# Substitutions in a minibinder against PhnN

The starting design was a helical minibinder of 83 residues with no well-defined position on its target, the ribose 1,5-bisphosphate phosphokinase PhnN from Gammaproteobacteria. Every structure and outcome here was computed, and nothing was measured.

Target: MTEANRPTPGKLFYVVGASGAGKDSIIAGFREKLRQEHGCRVAHRYITRKPDPEGEDHVALTDEEFHQRRILGEFCMAWTANGHQYGISTEIDRWLAQGLNVIVNGSRAYLQDAIAQYGPQLVTVWIKVDPSVLRDRLTARGRESAVAIEQRITRAALLDDVIPASARVLTNDGPLSEAVSGLLAIVEGQEPAPAGAAAQ

Starting binder: QDDDDDASDLRLFALLQRMRERALAAGNLLALFALLFLADDDSLDEEEYAREARQLNAQHGTNFTVEQIRDEKRRIRREIRSQ

Modelled complex:
């Protein structure tokens, strides 16, 4: 293949958000829609946490399986959180080189390392939910005390106050399908409302 | 759960929200970082604390030291106790 025939490398969309903002649901909905429409891939997370049929569709590994893949160099990103190890396969580097866009279900704690590694190829997507909407959703679920709900809302608001100006903000204040369509627009190079351009 | 403890916790979160709003309006990133670390409580070890501070500084173009953030947390805790 000559240099003139190489595709432009794809972009890495690194998705973060506060607990309860709907990150996993948005990425799962995007994956469903993606299989039918786009030259984009959703990266698998490899996690040393047991599978949860109602949770994220990750690849579950034992600690030993994770270690073996790591020493064989099979992860391009890896971090530890909440007593579990997380990995992203080097396959995403091949997809990016082929011109495919890649969605990563990311960690805020690893974000700066990911930026250093991928540079301008990385686009931070920050999922944000209005505190009143988050309260209504958590209350309707009925599984948490009022104290726990207010704690989660306070943490989410504090995290939203420190969103980097370079991040693309994706709101999840309405139906899930709207947030999924918003992620698709970001991936296709269309801009949602800029960070800090909140409705008044 | 004890109703008095719940009411005390709810008052704390309301106060934190007011402090957050003031810091945001003033563009006071040191206070915002300190409030974020206060919400993480004492569960962070020294390495995690330094890593988080470094990440926030890089993202916002600031250069606050871990000690500056801890001092701001202490100031915030004193303000909370005065309420």
């Amino acid at each position: 293949m000559t240099e003139a025939n190489r595709p432009t490398p794809g972009k890495l969309f690194y998705v973060v958000g506060a607990s309860g903002a709907g990150k996993d649901s948005i990425i799962a909905g995007f994956r469903e829609k993606l299989r039918q429409e786009h030259g984009c891939r959703v990266a698998h997370r490899y996690i040393t946490r047991k599978p949860d049929p109602e949770g994220e569709d990750h690849v579950a590994l034992t600690d030993e399986e994770f270690h073996q893949r790591r020493i064989l160099g099979e992860f391009c990103m890896a971090w530890t959180a909440n007593g579990h190890q997380y990995g992203i396969s080097t396959e995403i580097d091949r997809w990016l080189a082929q011109g495919l866009n890649v969605i990563v279900n990311g960690s805020r704690a690893y974000l700066q390392d990911a930026i250093a590694q991928y540079g301008p190829q990385l686009v931070t997507v920050w999922i944000k939910v209005d505190p009143s909407v988050l309260r209504d959703r958590l209350t309707a679920r009925g599984r948490e005390s009022a104290v726990a709900i207010e704690q989660r809302i306070t943490r989410a608001a504090l995290l939203d106050d420190v969103i980097p100006a370079s991040a693309r903000v994706l709101t999840n204040d309405g139906p899930l399908s709207e947030a999924v369509s918003g992620l698709l627009a970001i991936v296709e190079g269309q801009e949602p409302a800029p960070a800090g351009a909140a409705a008044q | 759960q004890d109703d008095d403890d719940d009411a005390s916790d709810l008052r704390l979160f309301a106060l934190l929200q007011r402090m957050r709003e003031r810091a945001l309006a003033a563009g006071n990133l040191l206070a915002l970082f300190a409030l974020l670390f206060l919400a993480d409580d004492d569960s962070l070890d020294e390495e995690e604390y330094a890593r988080e501070a470094r990440q926030l500084n890089a993202q916002h173009g600031t250069n606050f030291t871990v000690e500056q953030i801890r001092d701001e947390k202490r100031r915030i805790r004193r303000e909370i106790r005065s309420q």

Each mutant was made from, and compared with, the best design up to that point, called the parent.

## 1. Binder position 60

The histidine 60 to lysine mutant was predicted to gain a great deal of affinity. The binder now settled into place, with Lys60, on helix 3, lying against target Val162 and hydrogen-bonding to the Ile163 backbone. Lysine's long, amine-tipped chain probably suited both jobs. This became the parent.

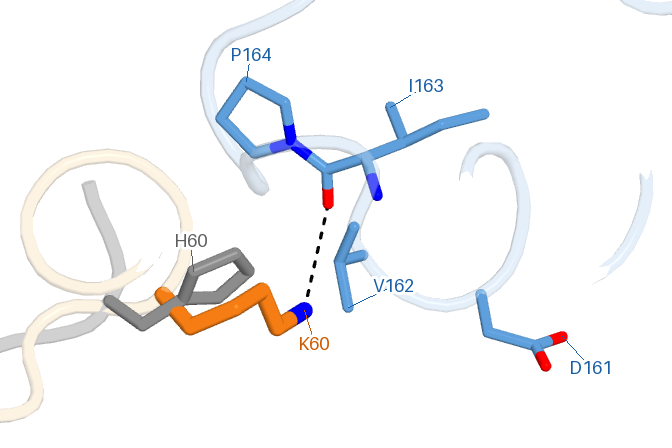
Histidine 60 to lysine beside target Val162 and Ile163, with the old side chain gray, the new one orange and target residues blue. The close-ups each come from a single predicted structure, whose polar contacts are dashed; the text goes by what most predictions agree on, which may be fewer bonds.

## 2. Binder position 16

For leucine 16 to valine, predicted binding deteriorated sharply. Leu16, on helix 1, had only grazed target Thr154, yet the mutant had no reliable placement. Valine may have been too short, though so faint a contact hardly explained the loss.

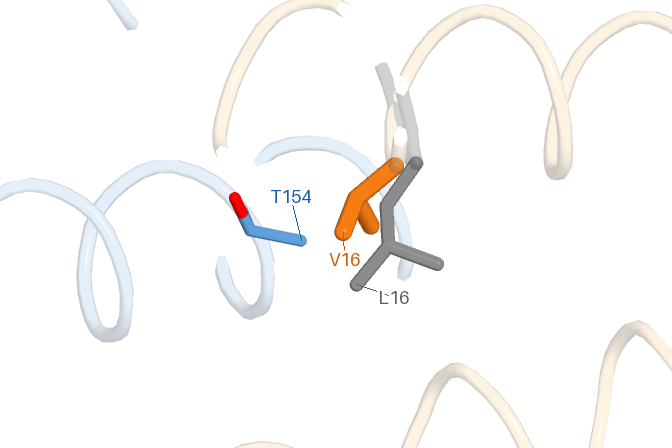
Leucine 16 to valine near target Thr154.

## 3. Binder positions 59 and 60

Predicted binding after glutamine 59 to tryptophan and lysine 60 to glutamate was much weaker, with no settled pose. Gln59 had nestled against target Arg108, Trp126 and Pro164, hydrogen-bonding to Arg108 and the Val162 backbone. Tryptophan could not readily make both bonds, and glutamate could not replace lysine as a donor to target Ile163.

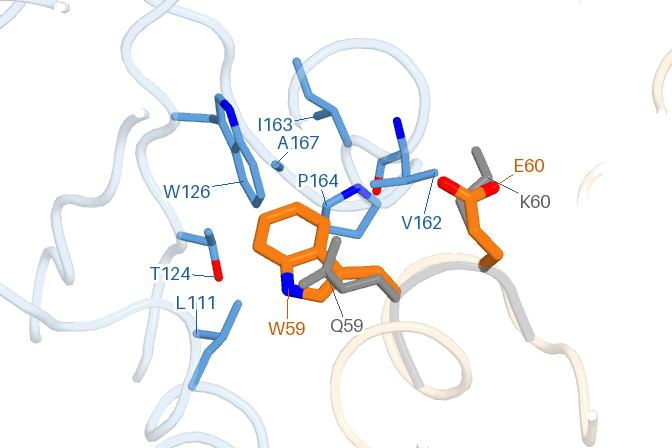
Glutamine 59 to tryptophan and lysine 60 to glutamate, overlaid on the parent's pose near target Trp126, Val162 and Ile163.

## 4. Binder positions 20 and 58

With arginine 20 to serine and alanine 58 to lysine, the modelled interaction was greatly weakened and the placement became uncertain. Arg20 had lain along target Ala157 and Leu158 and formed a salt bridge with Asp161, which serine could not do. Lysine may also have crowded target Gln112, where Ala58 had rested.

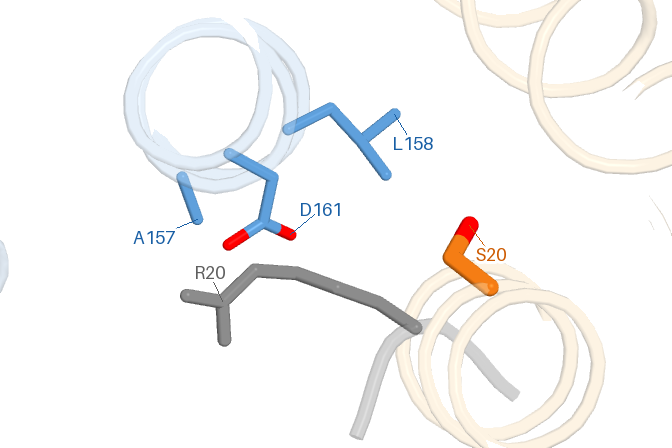
Arginine 20 to serine near target Ala157, Leu158 and Asp161.

## 5. Binder positions 9 and 20

Predicted binding strength for aspartate 9 to serine with arginine 20 to proline fell far below the parent's. Ser9 still touched target Val147, but Pro20 kept only Leu158, lost the Asp161 bridge and may have distorted helix 1. New contacts elsewhere, including binder Glu52 pairing with target Arg155, did not compensate.

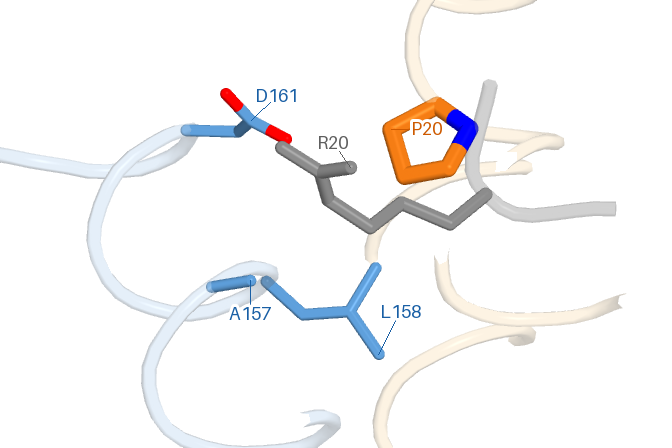
Arginine 20 to proline near target Ala157, Leu158 and Asp161.

## 6. Binder position 52

The glutamate 52 to lysine mutant lost much of its predicted affinity and had no dependable pose. Glu52, on helix 3, had formed a salt bridge with target Arg108, so the reversed charge presumably turned attraction into repulsion.

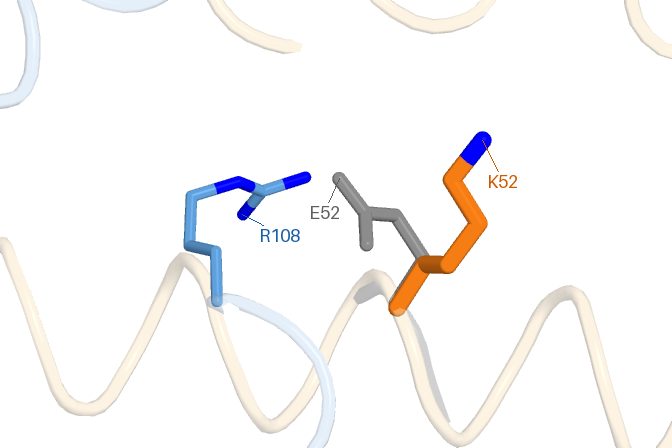
Glutamate 52 to lysine, overlaid on the parent's pose beside target Arg108.

## 7. Binder positions 40 and 55

For aspartate 40 to glutamate with glutamine 55 to threonine, predicted binding improved. Glu40 kept helix 2's salt bridge to target Arg155, against which binder Leu36 now also rested. Position 55 traded a hydrogen bond to the target's Gln112 backbone for packing against Arg108 and Ala109. Either substitution could have helped, and both were carried forward.

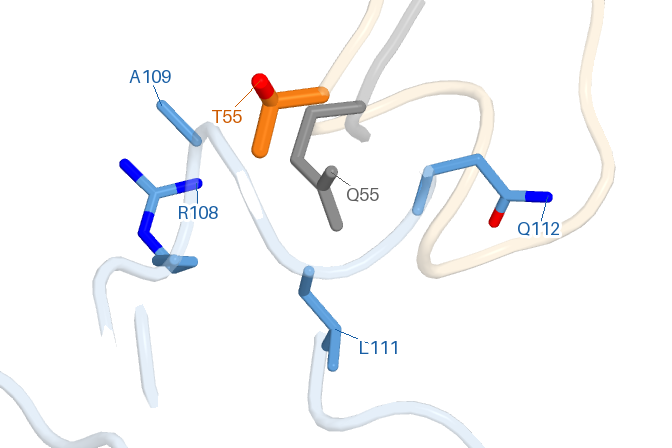
Glutamine 55 to threonine near target Arg108, Ala109 and Gln112.

## 8. Binder positions 36 and 59

Computed binding after leucine 36 to isoleucine and glutamine 59 to leucine was weaker. Ile36 stayed on target Leu158 and Leu159 and reached Val162, but met Arg155 through a backbone hydrogen bond instead of packing. Leu59 kept glutamine's neighbours, target Arg108, Trp126 and Pro164, while losing both hydrogen bonds, a plausible cost.

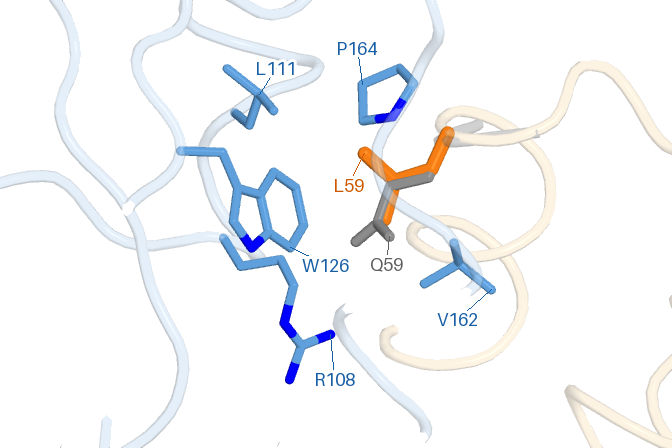
Glutamine 59 to leucine among target Arg108, Trp126, Val162 and Pro164.

## 9. Binder positions 51 and 59

With arginine 51 to glutamate and glutamine 59 to leucine, the predicted interaction was severely weakened. Arg51 had made no lasting contact, and Glu51 merely brushed target Ala109. Leu59 retained only target Trp126 and Pro164, and binder Gln17 lost its hydrogen bond to target Thr154.

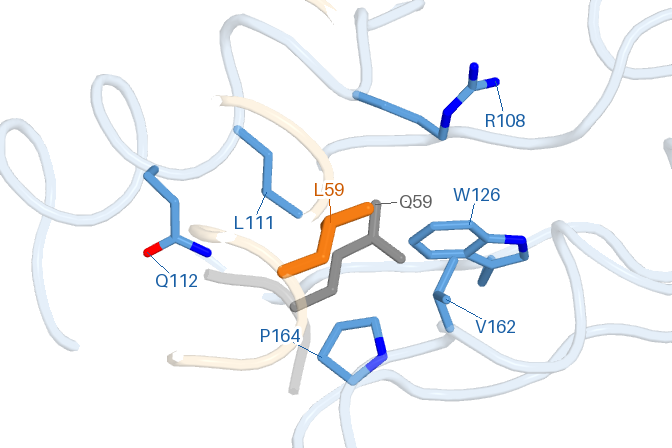
Glutamine 59 to leucine near target Arg108, Trp126 and Pro164.

## 10. Binder positions 56 and 60

Modelled binding strength for leucine 56 to aspartate with lysine 60 to phenylalanine was far below the parent's, with no clear placement. Aspartate put a charge where leucine had lightly touched target Arg108 and Val162. Phenylalanine lacked the amine that had bonded to the target's Ile163 backbone. Either might have been responsible.

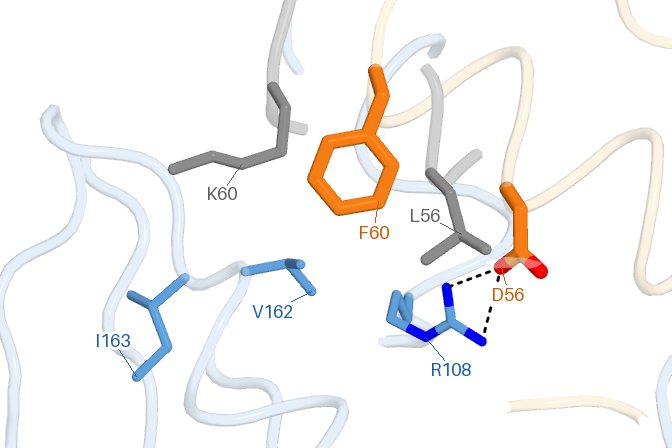
Leucine 56 to aspartate and lysine 60 to phenylalanine near target Arg108, Val162 and Ile163.

## 11. Binder positions 6 and 20

The mutant combining aspartate 6 to serine and arginine 20 to methionine was predicted to lose affinity heavily, and its pose was unresolved. Asp6 had rested on target Val147. Methionine offered much of arginine's length without its charge, again suggesting that the bridge to target Asp161 mattered.

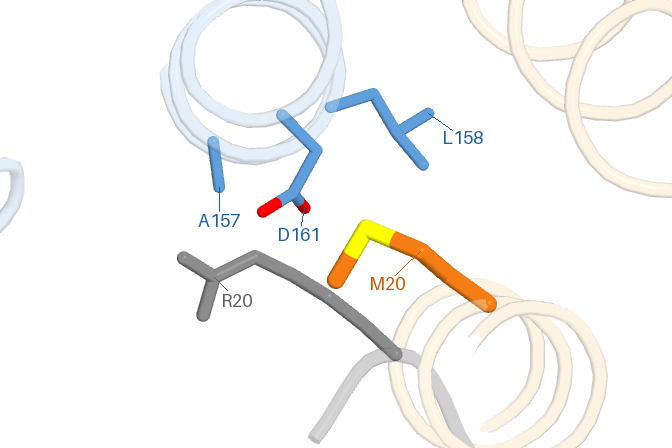
Arginine 20 to methionine near target Ala157, Leu158 and Asp161.

## 12. Binder position 59

For glutamine 59 to leucine alone, predicted binding deteriorated. Leucine still lay against target Trp126 and Pro164 but lost Arg108 and the bond to the Val162 backbone. Since the side chains are similar in size, the polar amide was probably what this site needed.

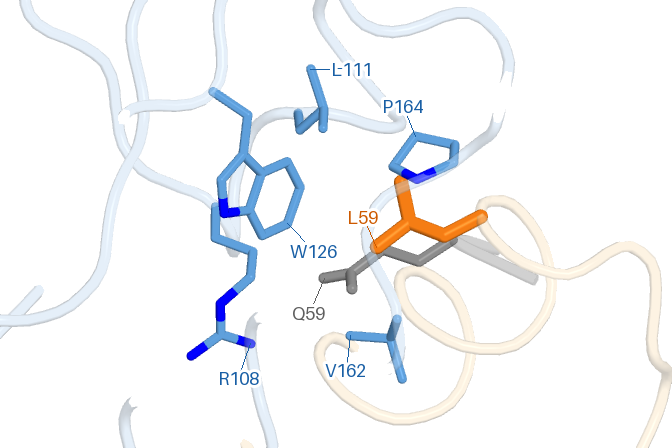
Glutamine 59 to leucine beside target Arg108, Trp126 and Val162.

## 13. Binder position 13

Predicted binding after phenylalanine 13 to tyrosine was about the same. Both rings lay across target Glu150, Gln151 and Thr154, and the added hydroxyl made no new bond. Binder Leu36 slipped off target Arg155 without evident cost. The parent was retained.

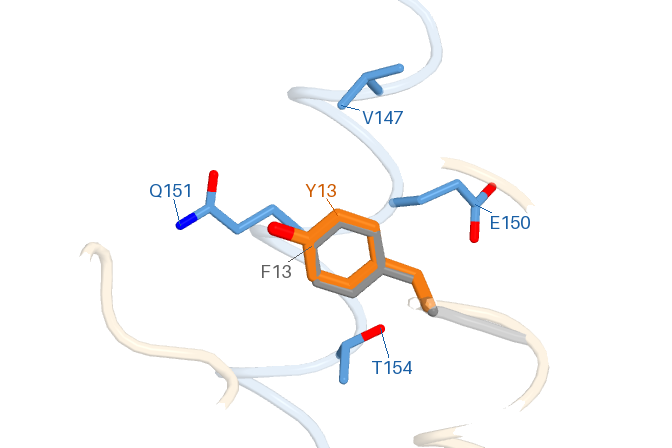
Phenylalanine 13 to tyrosine against target Glu150, Gln151 and Thr154.

## 14. Binder positions 16 and 17

With leucine 16 to isoleucine and glutamine 17 to methionine, the modelled interaction was strengthened. Ile16 sat properly against target Thr154, which leucine had only skimmed. Met17 gave up glutamine's hydrogen bond to that threonine but kept the packing and extended to target Ala157. Their combined nonpolar coverage probably outweighed the lost bond, and both entered the parent.

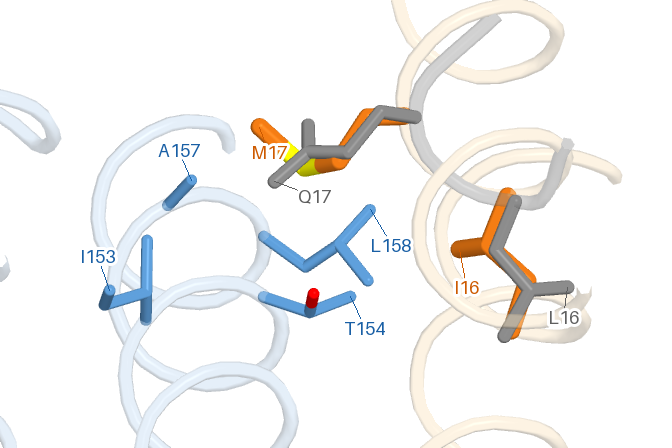
Leucine 16 to isoleucine and glutamine 17 to methionine near target Thr154 and Ala157.

## 15. Binder positions 20 and 40

Expected binding strength for arginine 20 to lysine with glutamate 40 to tryptophan was much lower than the parent's, with no trustworthy pose. Tryptophan removed the acid that paired with target Arg155. Lysine kept the charge facing target Asp161, though not arginine's reach or forked tip, and its separate effect remained unknown.

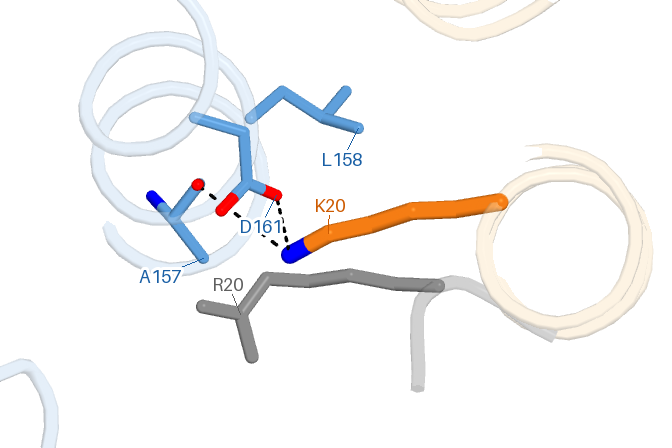
Arginine 20 to lysine near target Ala157, Leu158 and Asp161.

## 16. Binder positions 52 and 55

The mutant with glutamate 52 to tyrosine and threonine 55 to tryptophan showed a large predicted loss of affinity. Tyr52 touched target Ala109 instead of bridging to Arg108. Trp55 also left Arg108, spreading over target Leu111, Gln112, Trp126 and Val162. Contacts shifted elsewhere too, with binder Arg20 no longer packing against target Asp161. The added bulk apparently could not replace the hold on Arg108.

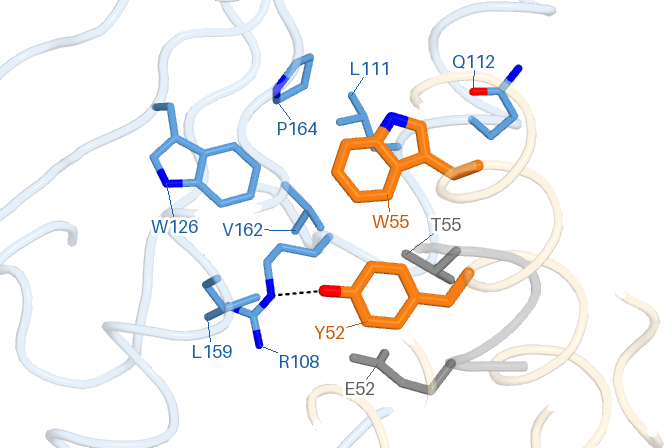
Glutamate 52 to tyrosine and threonine 55 to tryptophan near target Arg108, Gln112 and Trp126.

## 17. Binder positions 40 and 56

For glutamate 40 to glutamine with leucine 56 to lysine, predicted binding deteriorated steeply and the pose was lost. Glutamine kept the shape but not the charge that paired with target Arg155. Lysine put a positive charge where leucine had skirted target Arg108 and Val162, so both substitutions may have hurt.

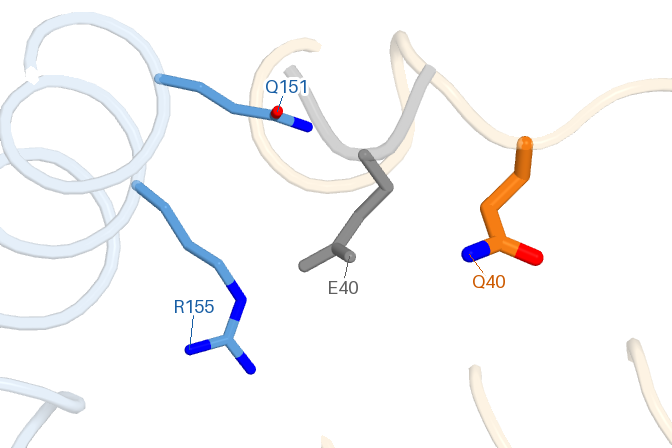
Glutamate 40 to glutamine, overlaid on the parent's pose near target Gln151 and Arg155.

## What the target wants

The best design was mutant 14, carrying Ile16, Met17, Glu40, Thr55 and Lys60. It had a well-defined modelled interface and far better predicted binding than the start.

Final binder: QDDDDDASDLRLFALIMRMRERALAAGNLLALFALLFLAEDDSLDEEEYAREARTLNAQKGTNFTVEQIRDEKRRIRREIRSQ

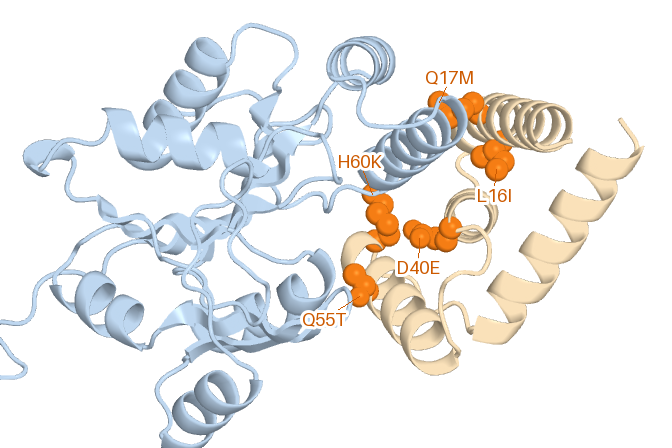
The final complex, with the target pale blue, the binder pale orange and side chains that differ from the start as orange spheres.

The predictions favored complementary charges: binder Arg20 facing target Asp161, and acids at binder positions 40 and 52 facing target Arg155 and Arg108. They also favored Gln59 and Lys60, whose side chains could hydrogen-bond to the target backbone at Val162 and Ile163. Single substitutions supported positions 52, 59 and 60, whereas 20 and 40 were changed only in pairs.

The favored packing used an aromatic ring at binder position 13, with Ile16 and Met17, around target Thr154. Binder Phe33, Leu35 and Leu36 covered target Leu158, Leu159 and Val162, and a compact Thr55 met Arg108.

The predictions argued against breaking the salt bridges, shortening binder position 16 or making 59 nonpolar. On the weaker evidence of double mutants, they also disfavored bulk at 55 and charge at 56.